The target is DASH complex subunit DAD2 from jawed vertebrates, possibly just one domain of it. Its site is a long, largely hydrophobic surface on two helical stretches and the loop that follows them.

The target sequence is: MDSESQLNEHRSAILFELNSILSTTRNLVCELRTLVALTDREGGKLVQSQNKALSSLDIWKQLFAAVPSEDDTPILQ

The starting binder, a helical minibinder of 91 residues, is: SFLKGVIKQLKIAVEIKKNKNLSPTQKTYVVIVIFKQINKIVKKEFANMPEELKILDKMDEDMDEDLEDIYELMDGPEELEEALAALAALQ

A model of the two together, with the target as the first chain:
């Protein structure tokens, strides 16, 4: 019981750090997209690429949430 | 775990975004290169999940197209080499 609780706390810390860095990365990609959108040159392609990057972050986040207890039932891999 | 590898790559993307010596074009290219590395890590974890792998493969194809498009916006290979050197310094 206590060992299982300690493992859950460790996993929660990793997932918390993952969510934090995903959020930070999303904000930085949005800032880059805004900067690129203000240019008058081929900015449309850069904006499209940044939009796809934001979608990739969302897709990964959804996939990570769908992984069944990955850190434990296959034992803290 | 694979999540620690993903976290490491995302932190590198944050550092690239902060780099004042790279243009927005260079930063966009390198961020996509980093995202392809993350996708590779994720695909290994989902190897037995074919519907999820189809999604990840499509993302990989889209990223390859984006890299080609962005390279066309660069002033020759020196601009790309500079961006890739900055990435290599963080790996």

The structures and binding effects described here, however plausible, are computed rather than measured. Each variant makes one or more swaps in the incumbent, the best binder so far, and is compared with it.

Should I prioritize L10G with F35G when choosing binders to make?

No, predicted binding falls sharply. Binder L10, on helix 1, rests against target I21, L22 and T25, while binder F35, on helix 2, meets target T25, A53, L57 and W60. The variant cannot be placed reliably, probably because glycine removes this packing and loosens helices.

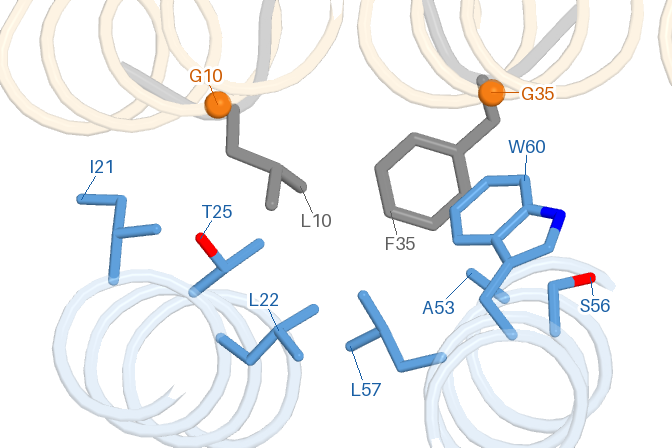
L10G and F35G are overlaid on the earlier pose near target I21, T25 and W60, with old side chains gray, new ones orange and target residues blue. The close-ups each come from a single predicted structure, whose polar contacts are dashed; only those that persist from model to model count as bonds in the text.

Would dropping the L3M, F35V and N39G variant mean missing a better binder?

No, it is expected to bind far more weakly. Binder L3 covers target I14, L18 and F64, and binder N39 hydrogen-bonds to target W60, which binder F35 also touches. No dependable arrangement emerges after the swaps. Valine is much smaller than phenylalanine and glycine has no side chain to hydrogen-bond, but the blame cannot be divided.

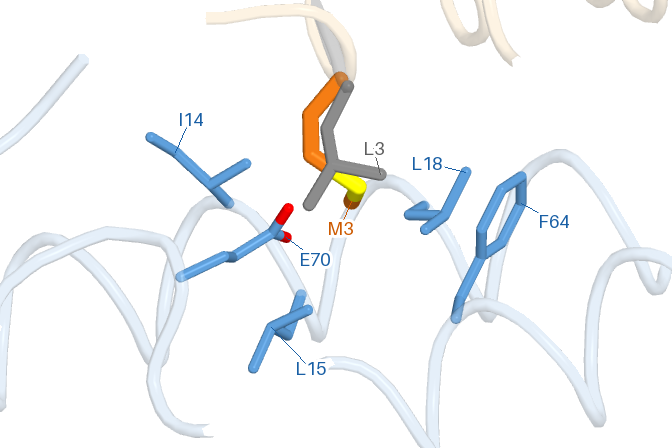
L3M is overlaid on the earlier pose near target I14, L18 and F64.

How does the V42F, L56W and L73N variant bind compared with the incumbent?

Much more weakly, by prediction. Binder V42 lies against target W60 and F64, binder L56 against target L63, and binder L73 against target E42 and L46. The variant's placement is uncertain, perhaps because two bulky rings crowd an already filled patch.

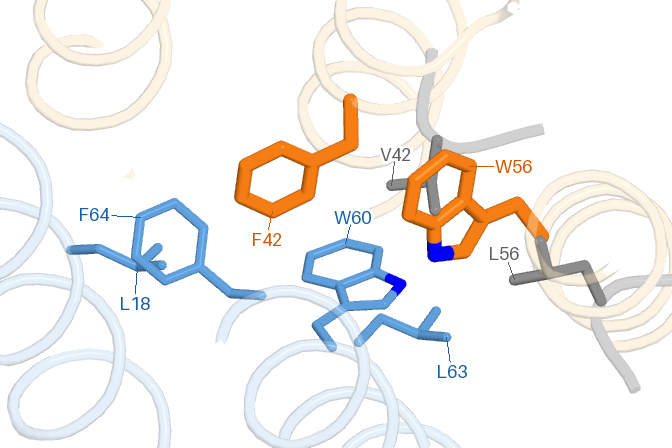
V42F and L56W are shown with target W60, L63 and F64.

Is binding stronger or weaker with M59F?

Weaker, as modelled. Binder M59, on helix 3, fits against target S56, I59 and W60, and with phenylalanine the binder has no reliable position. A flexible methionine may follow this surface better than a rigid ring.

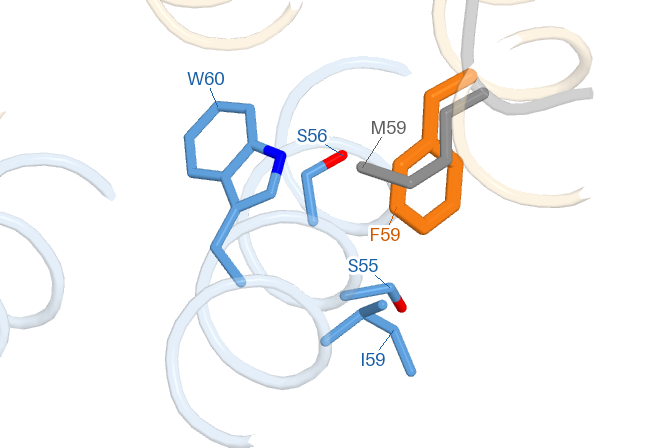
M59F is shown with target S56, I59 and W60.

Does F46L deserve priority?

Yes, predicted binding rises, and this variant becomes the incumbent. Binder F46, on helix 2, presses on target L63 and V67, whereas leucine only grazes them, and binder V42 loses its contact with target W60. The smaller side chain may fit more easily, but the contacts do not explain the gain.

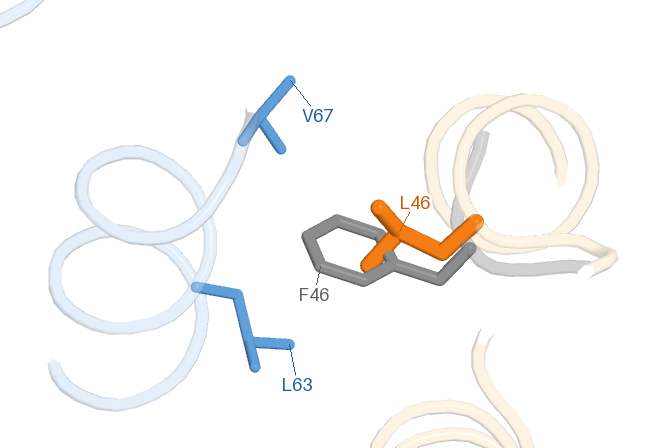
F46L is shown with target L63 and V67.

If I leave out K4L with M59Y, am I missing a better binder?

No, computed binding declines steeply, with no trustworthy placement. Binder K4 only brushes target I14, while binder M59 sits against target S56, I59 and W60. Tyrosine echoes the phenylalanine result, suggesting that rings suit binder position 59 poorly, though K4L may contribute.

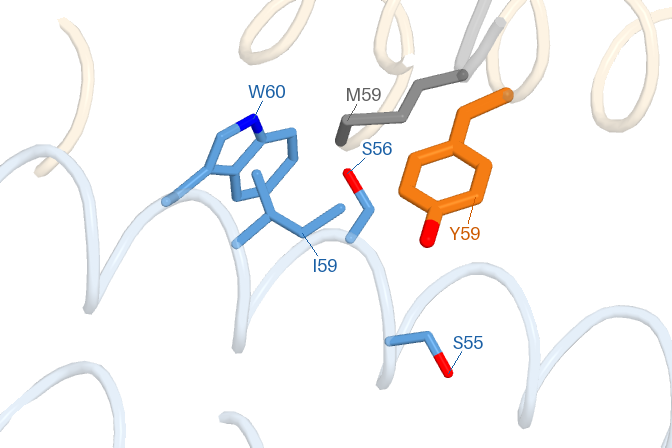
M59Y is shown with target S56, I59 and W60.

How does the F2L, F35L and L46I variant compare with the incumbent?

It is predicted to bind far more weakly. Binder F2 lies on target F64 and V67, binder F35 spans target T25, A53, L57 and W60, and binder L46 skims target L63 and V67. The new contacts cannot be assigned with confidence. All these swaps stay hydrophobic, so size and shape appear to matter too.

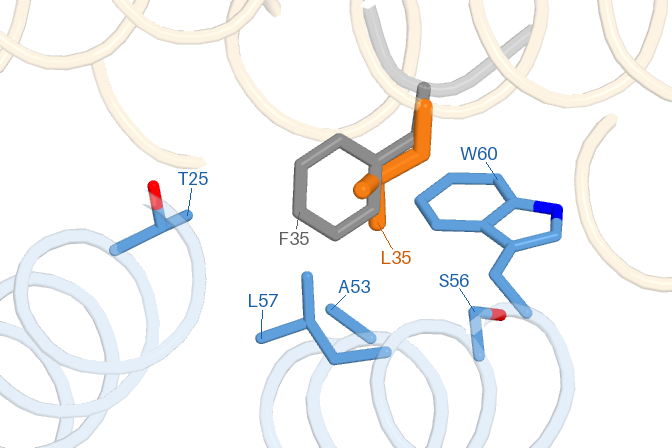
F35L is overlaid on the earlier pose near target T25, A53, L57 and W60.

Which word fits binding with K11I, stronger or weaker?

Weaker, in the prediction. Binder K11, on helix 1, forms a salt bridge with target E17 and leans on target I21. Isoleucine keeps only the latter contact. Packing also changes elsewhere, but the lost charge pair is the likeliest cause.

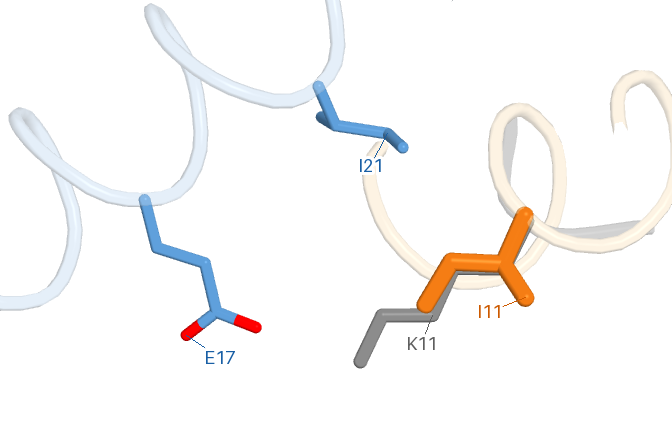
K11I is shown with target E17 and I21.

Should I prioritize the L10F, M49R and L73T variant?

Yes, modelled binding improves, and all three swaps carry forward. Binder F10 keeps leucine's contacts with target I21, L22 and T25 and reaches target L57 and W60. In a binder loop, R49 grazes target A66, V67 and P68, where methionine made no lasting contact. Binder T73 retains target E42 but loses target L46. No swap can be credited alone.

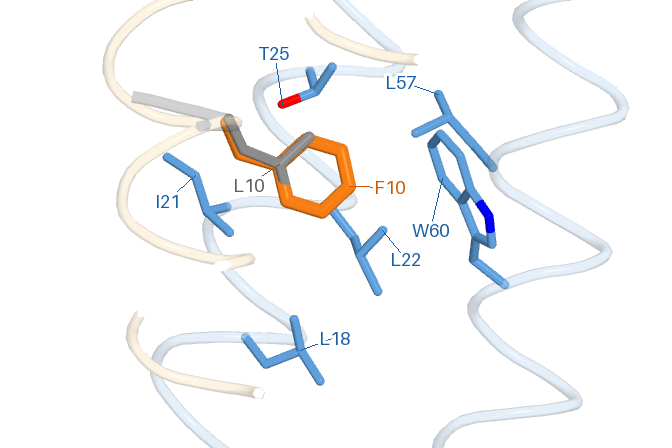
L10F is shown with target I21, L22, T25, L57 and W60.

Would skipping K11L with R49L cost me a better binder?

No, predicted binding drops greatly. Binder L11 still touches target I21 but loses the salt bridge to target E17, and binder L49 brushes only V67 of the target loop. New packing elsewhere, including binder F10 on target L18, seems not to compensate. As with K11I, the missing charge is a likely cause.

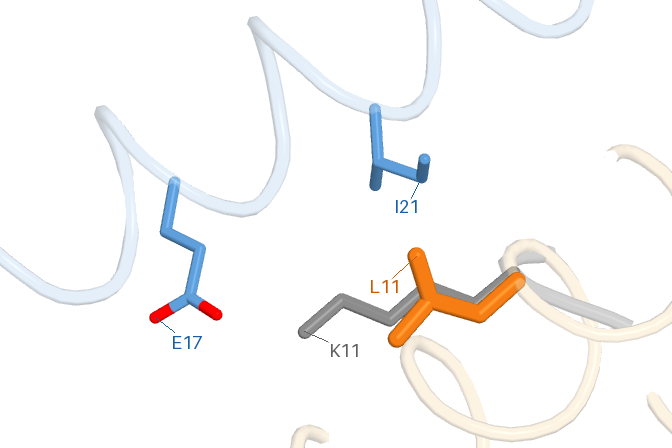
K11L is shown with target E17 and I21.

How does the K17I, D69S and I70N variant bind relative to the incumbent?

About equally, as computed, so the incumbent stays. Binder I17 keeps target L28 but gives up target L32 and lysine's salt bridge to target E31. Binder S69 eases away from target K45, and binder N70 trades packing on target L46 and S49 for a hydrogen bond to that serine. New contacts from binder V14 and K18 may offset the losses.

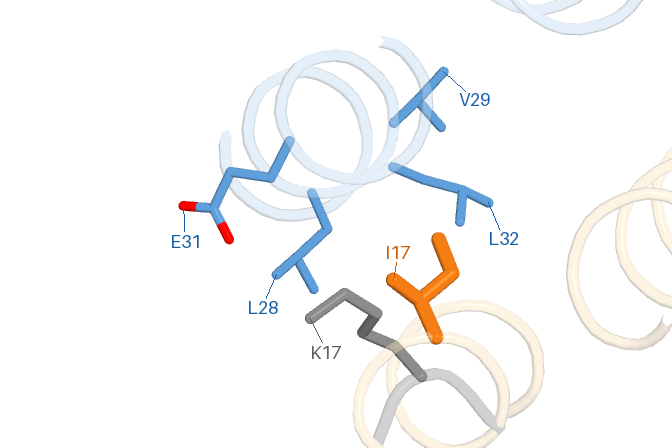
K17I is shown with target L28, E31 and L32.

Is binding stronger or weaker with A13G and R49A?

Neither: predicted binding is about equal, and the swaps are not kept. Binder position 13 only skims target L28 either way, while binder A49 loses arginine's light touch on the target loop. Neither original side chain seems to contribute much.

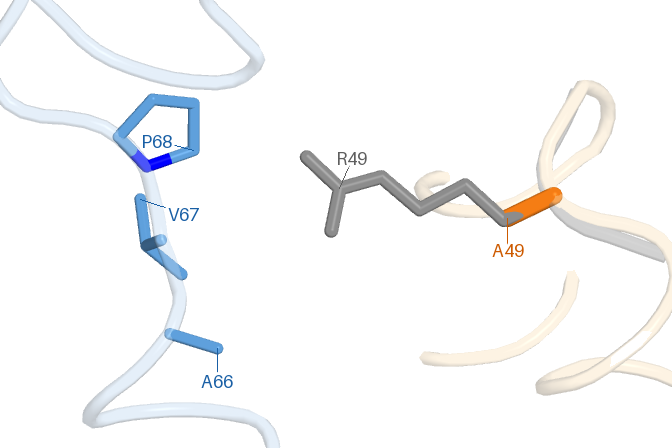
R49A is shown with target A66, V67 and P68.

Should the F2H, K17R and K27E variant be high on my list?

No, expected binding falls sharply, and the binder shifts on the target. Binder H2 loses phenylalanine's hold on target F64 and V67. Binder R17 leaves target L28, E31 and L32 for target T24, T25 and Q50, and binder E27 leaves target L32 to graze target L28. Losing a hydrophobic anchor or reversing a charge could each drive the shift.

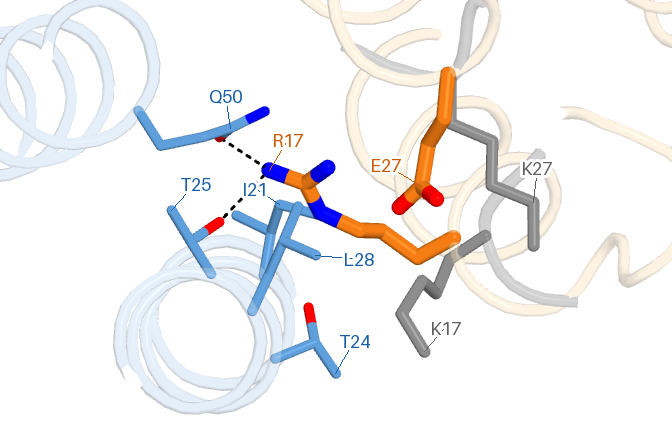
K17R and K27E are shown near target T24, T25, L28 and Q50, with the old binder overlaid on the new pose.

Would I miss a better binder by dropping K17R with P24I?

No, modelled binding is about the same, and the incumbent stands. Here binder R17 preserves lysine's packing on target L28 and L32 and its salt bridge to target E31, so arginine alone probably did not cause the previous shift. Binder I24 adds target V36 to proline's contact with target L35, without evident benefit.

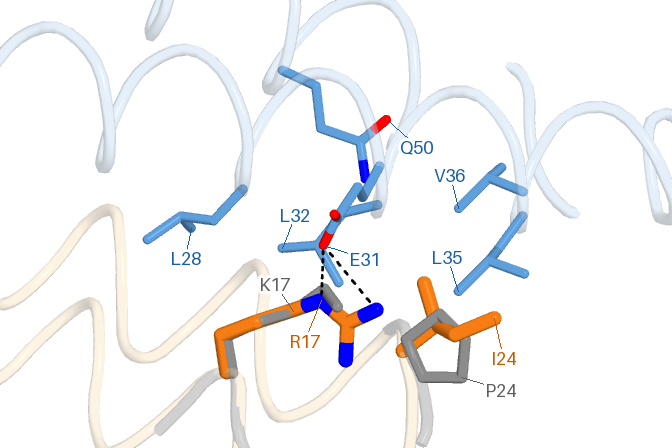
K17R and P24I are shown with target L28, E31, L32, L35 and V36.

How does F10L with K17L compare with the incumbent?

It is predicted to bind more tightly, and both swaps carry forward. Binder position 10 returns to leucine, keeping target I21, L22 and T25 while releasing target L57 and W60. Binder L17 gives up target E31 and L32 to sit on target L28 and V29. Binder V14 gains target T24 and T25, and binder K18 gains target L28, while helix 2 sheds some contacts. Helix 1 may settle better on this hydrophobic stretch, though neither swap is tested alone.

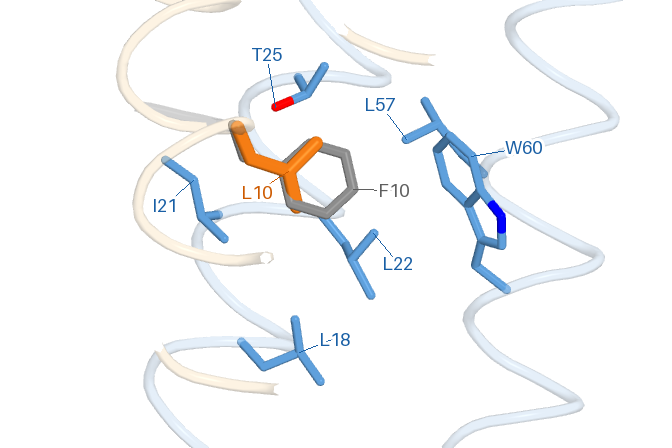
F10L is shown with target I21, L22, T25, L57 and W60.

Does T73L make binding stronger or weaker?

Neither, by prediction, so threonine stays. Binder T73 now has no persistent target contact, and leucine restores packing on target L46. That contact, at the edge of the interface, apparently adds little.

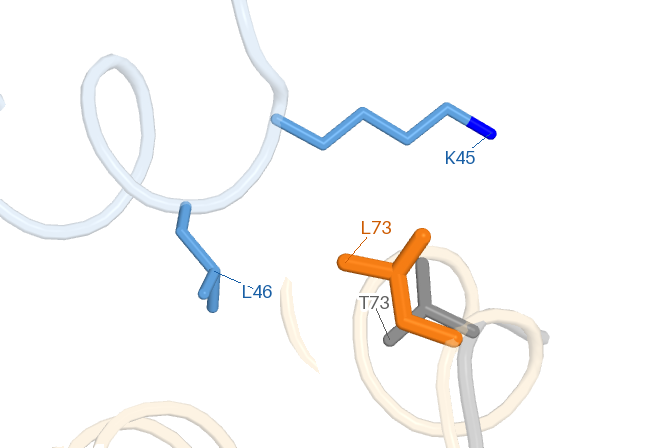
T73L is shown with target K45 and L46.

Is there reason to prioritize K4E with T73L?

Not particularly: computed binding is essentially unchanged, and neither swap is kept. Binder E4 touches target I14 as lysine did, plausibly through the carbon stem they share. Binder L73 lightly brushes target K45 and L46, where threonine had no regular partner.

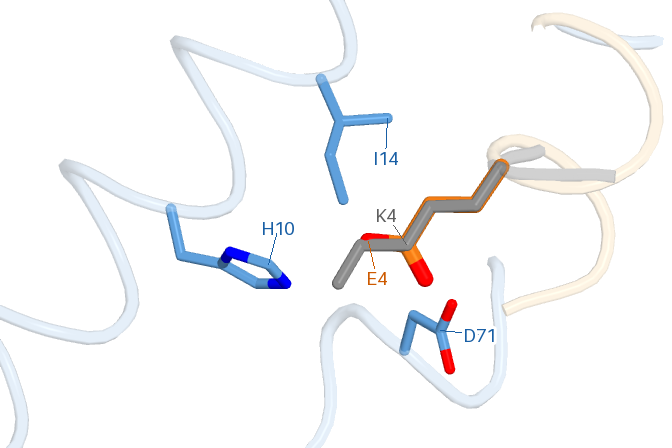
K4E is shown with target H10, I14 and D71.

Would omitting the K4E, K11R and I70V variant mean missing a better binder?

No, it is expected to bind about as well, and the incumbent remains. Binder E4 loses target I14, and binder V70 keeps target L46 but not S49. Binder R11 preserves both the salt bridge to target E17 and the contact with target I21, supporting the idea that positive charge matters there.

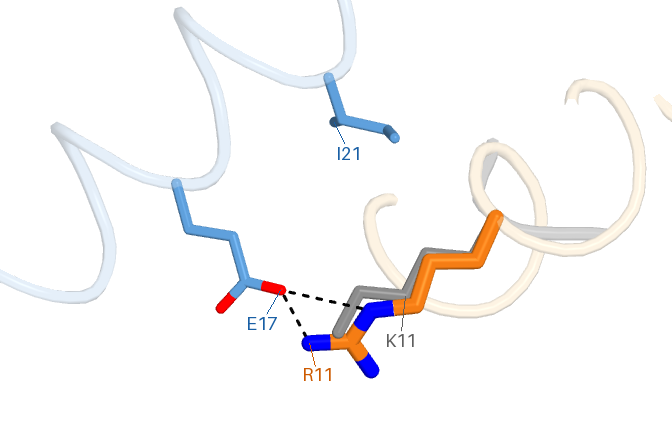
K11R is shown with target E17 and I21.

The best design overall carries K17L, F46L, M49R and L73T, and is predicted to bind far better than the start.

Its sequence is: SFLKGVIKQLKIAVEILKNKNLSPTQKTYVVIVIFKQINKIVKKELANRPEELKILDKMDEDMDEDLEDIYETMDGPEELEEALAALAALQ

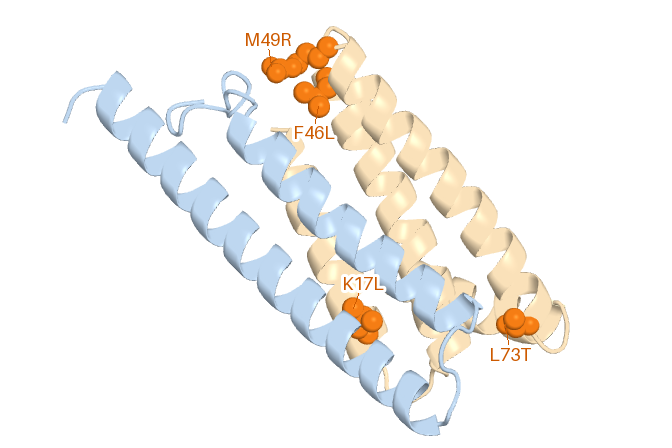
The whole final complex is shown with the target pale blue, the binder pale orange and side chains that differ from the start as orange spheres.

What, then, does this target want from a binder?

The predictions favor a closely fitted hydrophobic face. Binder L3, I7, L10, V14 and L17 follow the target helix from I14 to V29. Binder F35, I38, N39 and M59 surround target W60, with a ring apparently preferred at 35, a hydrogen-bonding side chain at 39 and a flexible one at 59. Binder F2 and V42 cover target F64. Leucine is favored over phenylalanine at binder position 46, while either is accommodated at 10. Much of this rests on grouped swaps or contacts alone, with the most direct evidence at binder positions 11, 46 and 59.

The predictions also favor lysine or arginine at binder position 11, opposite target E17, whereas the salt bridge to target E31 looks dispensable and binder positions 4, 49, 70 and 73 tolerate some change. They disfavor removing the charge at binder position 11, placing rings at 59, and combinations that shrink F35, enlarge V42 and L56, or make F2 polar while reversing the charge of K27.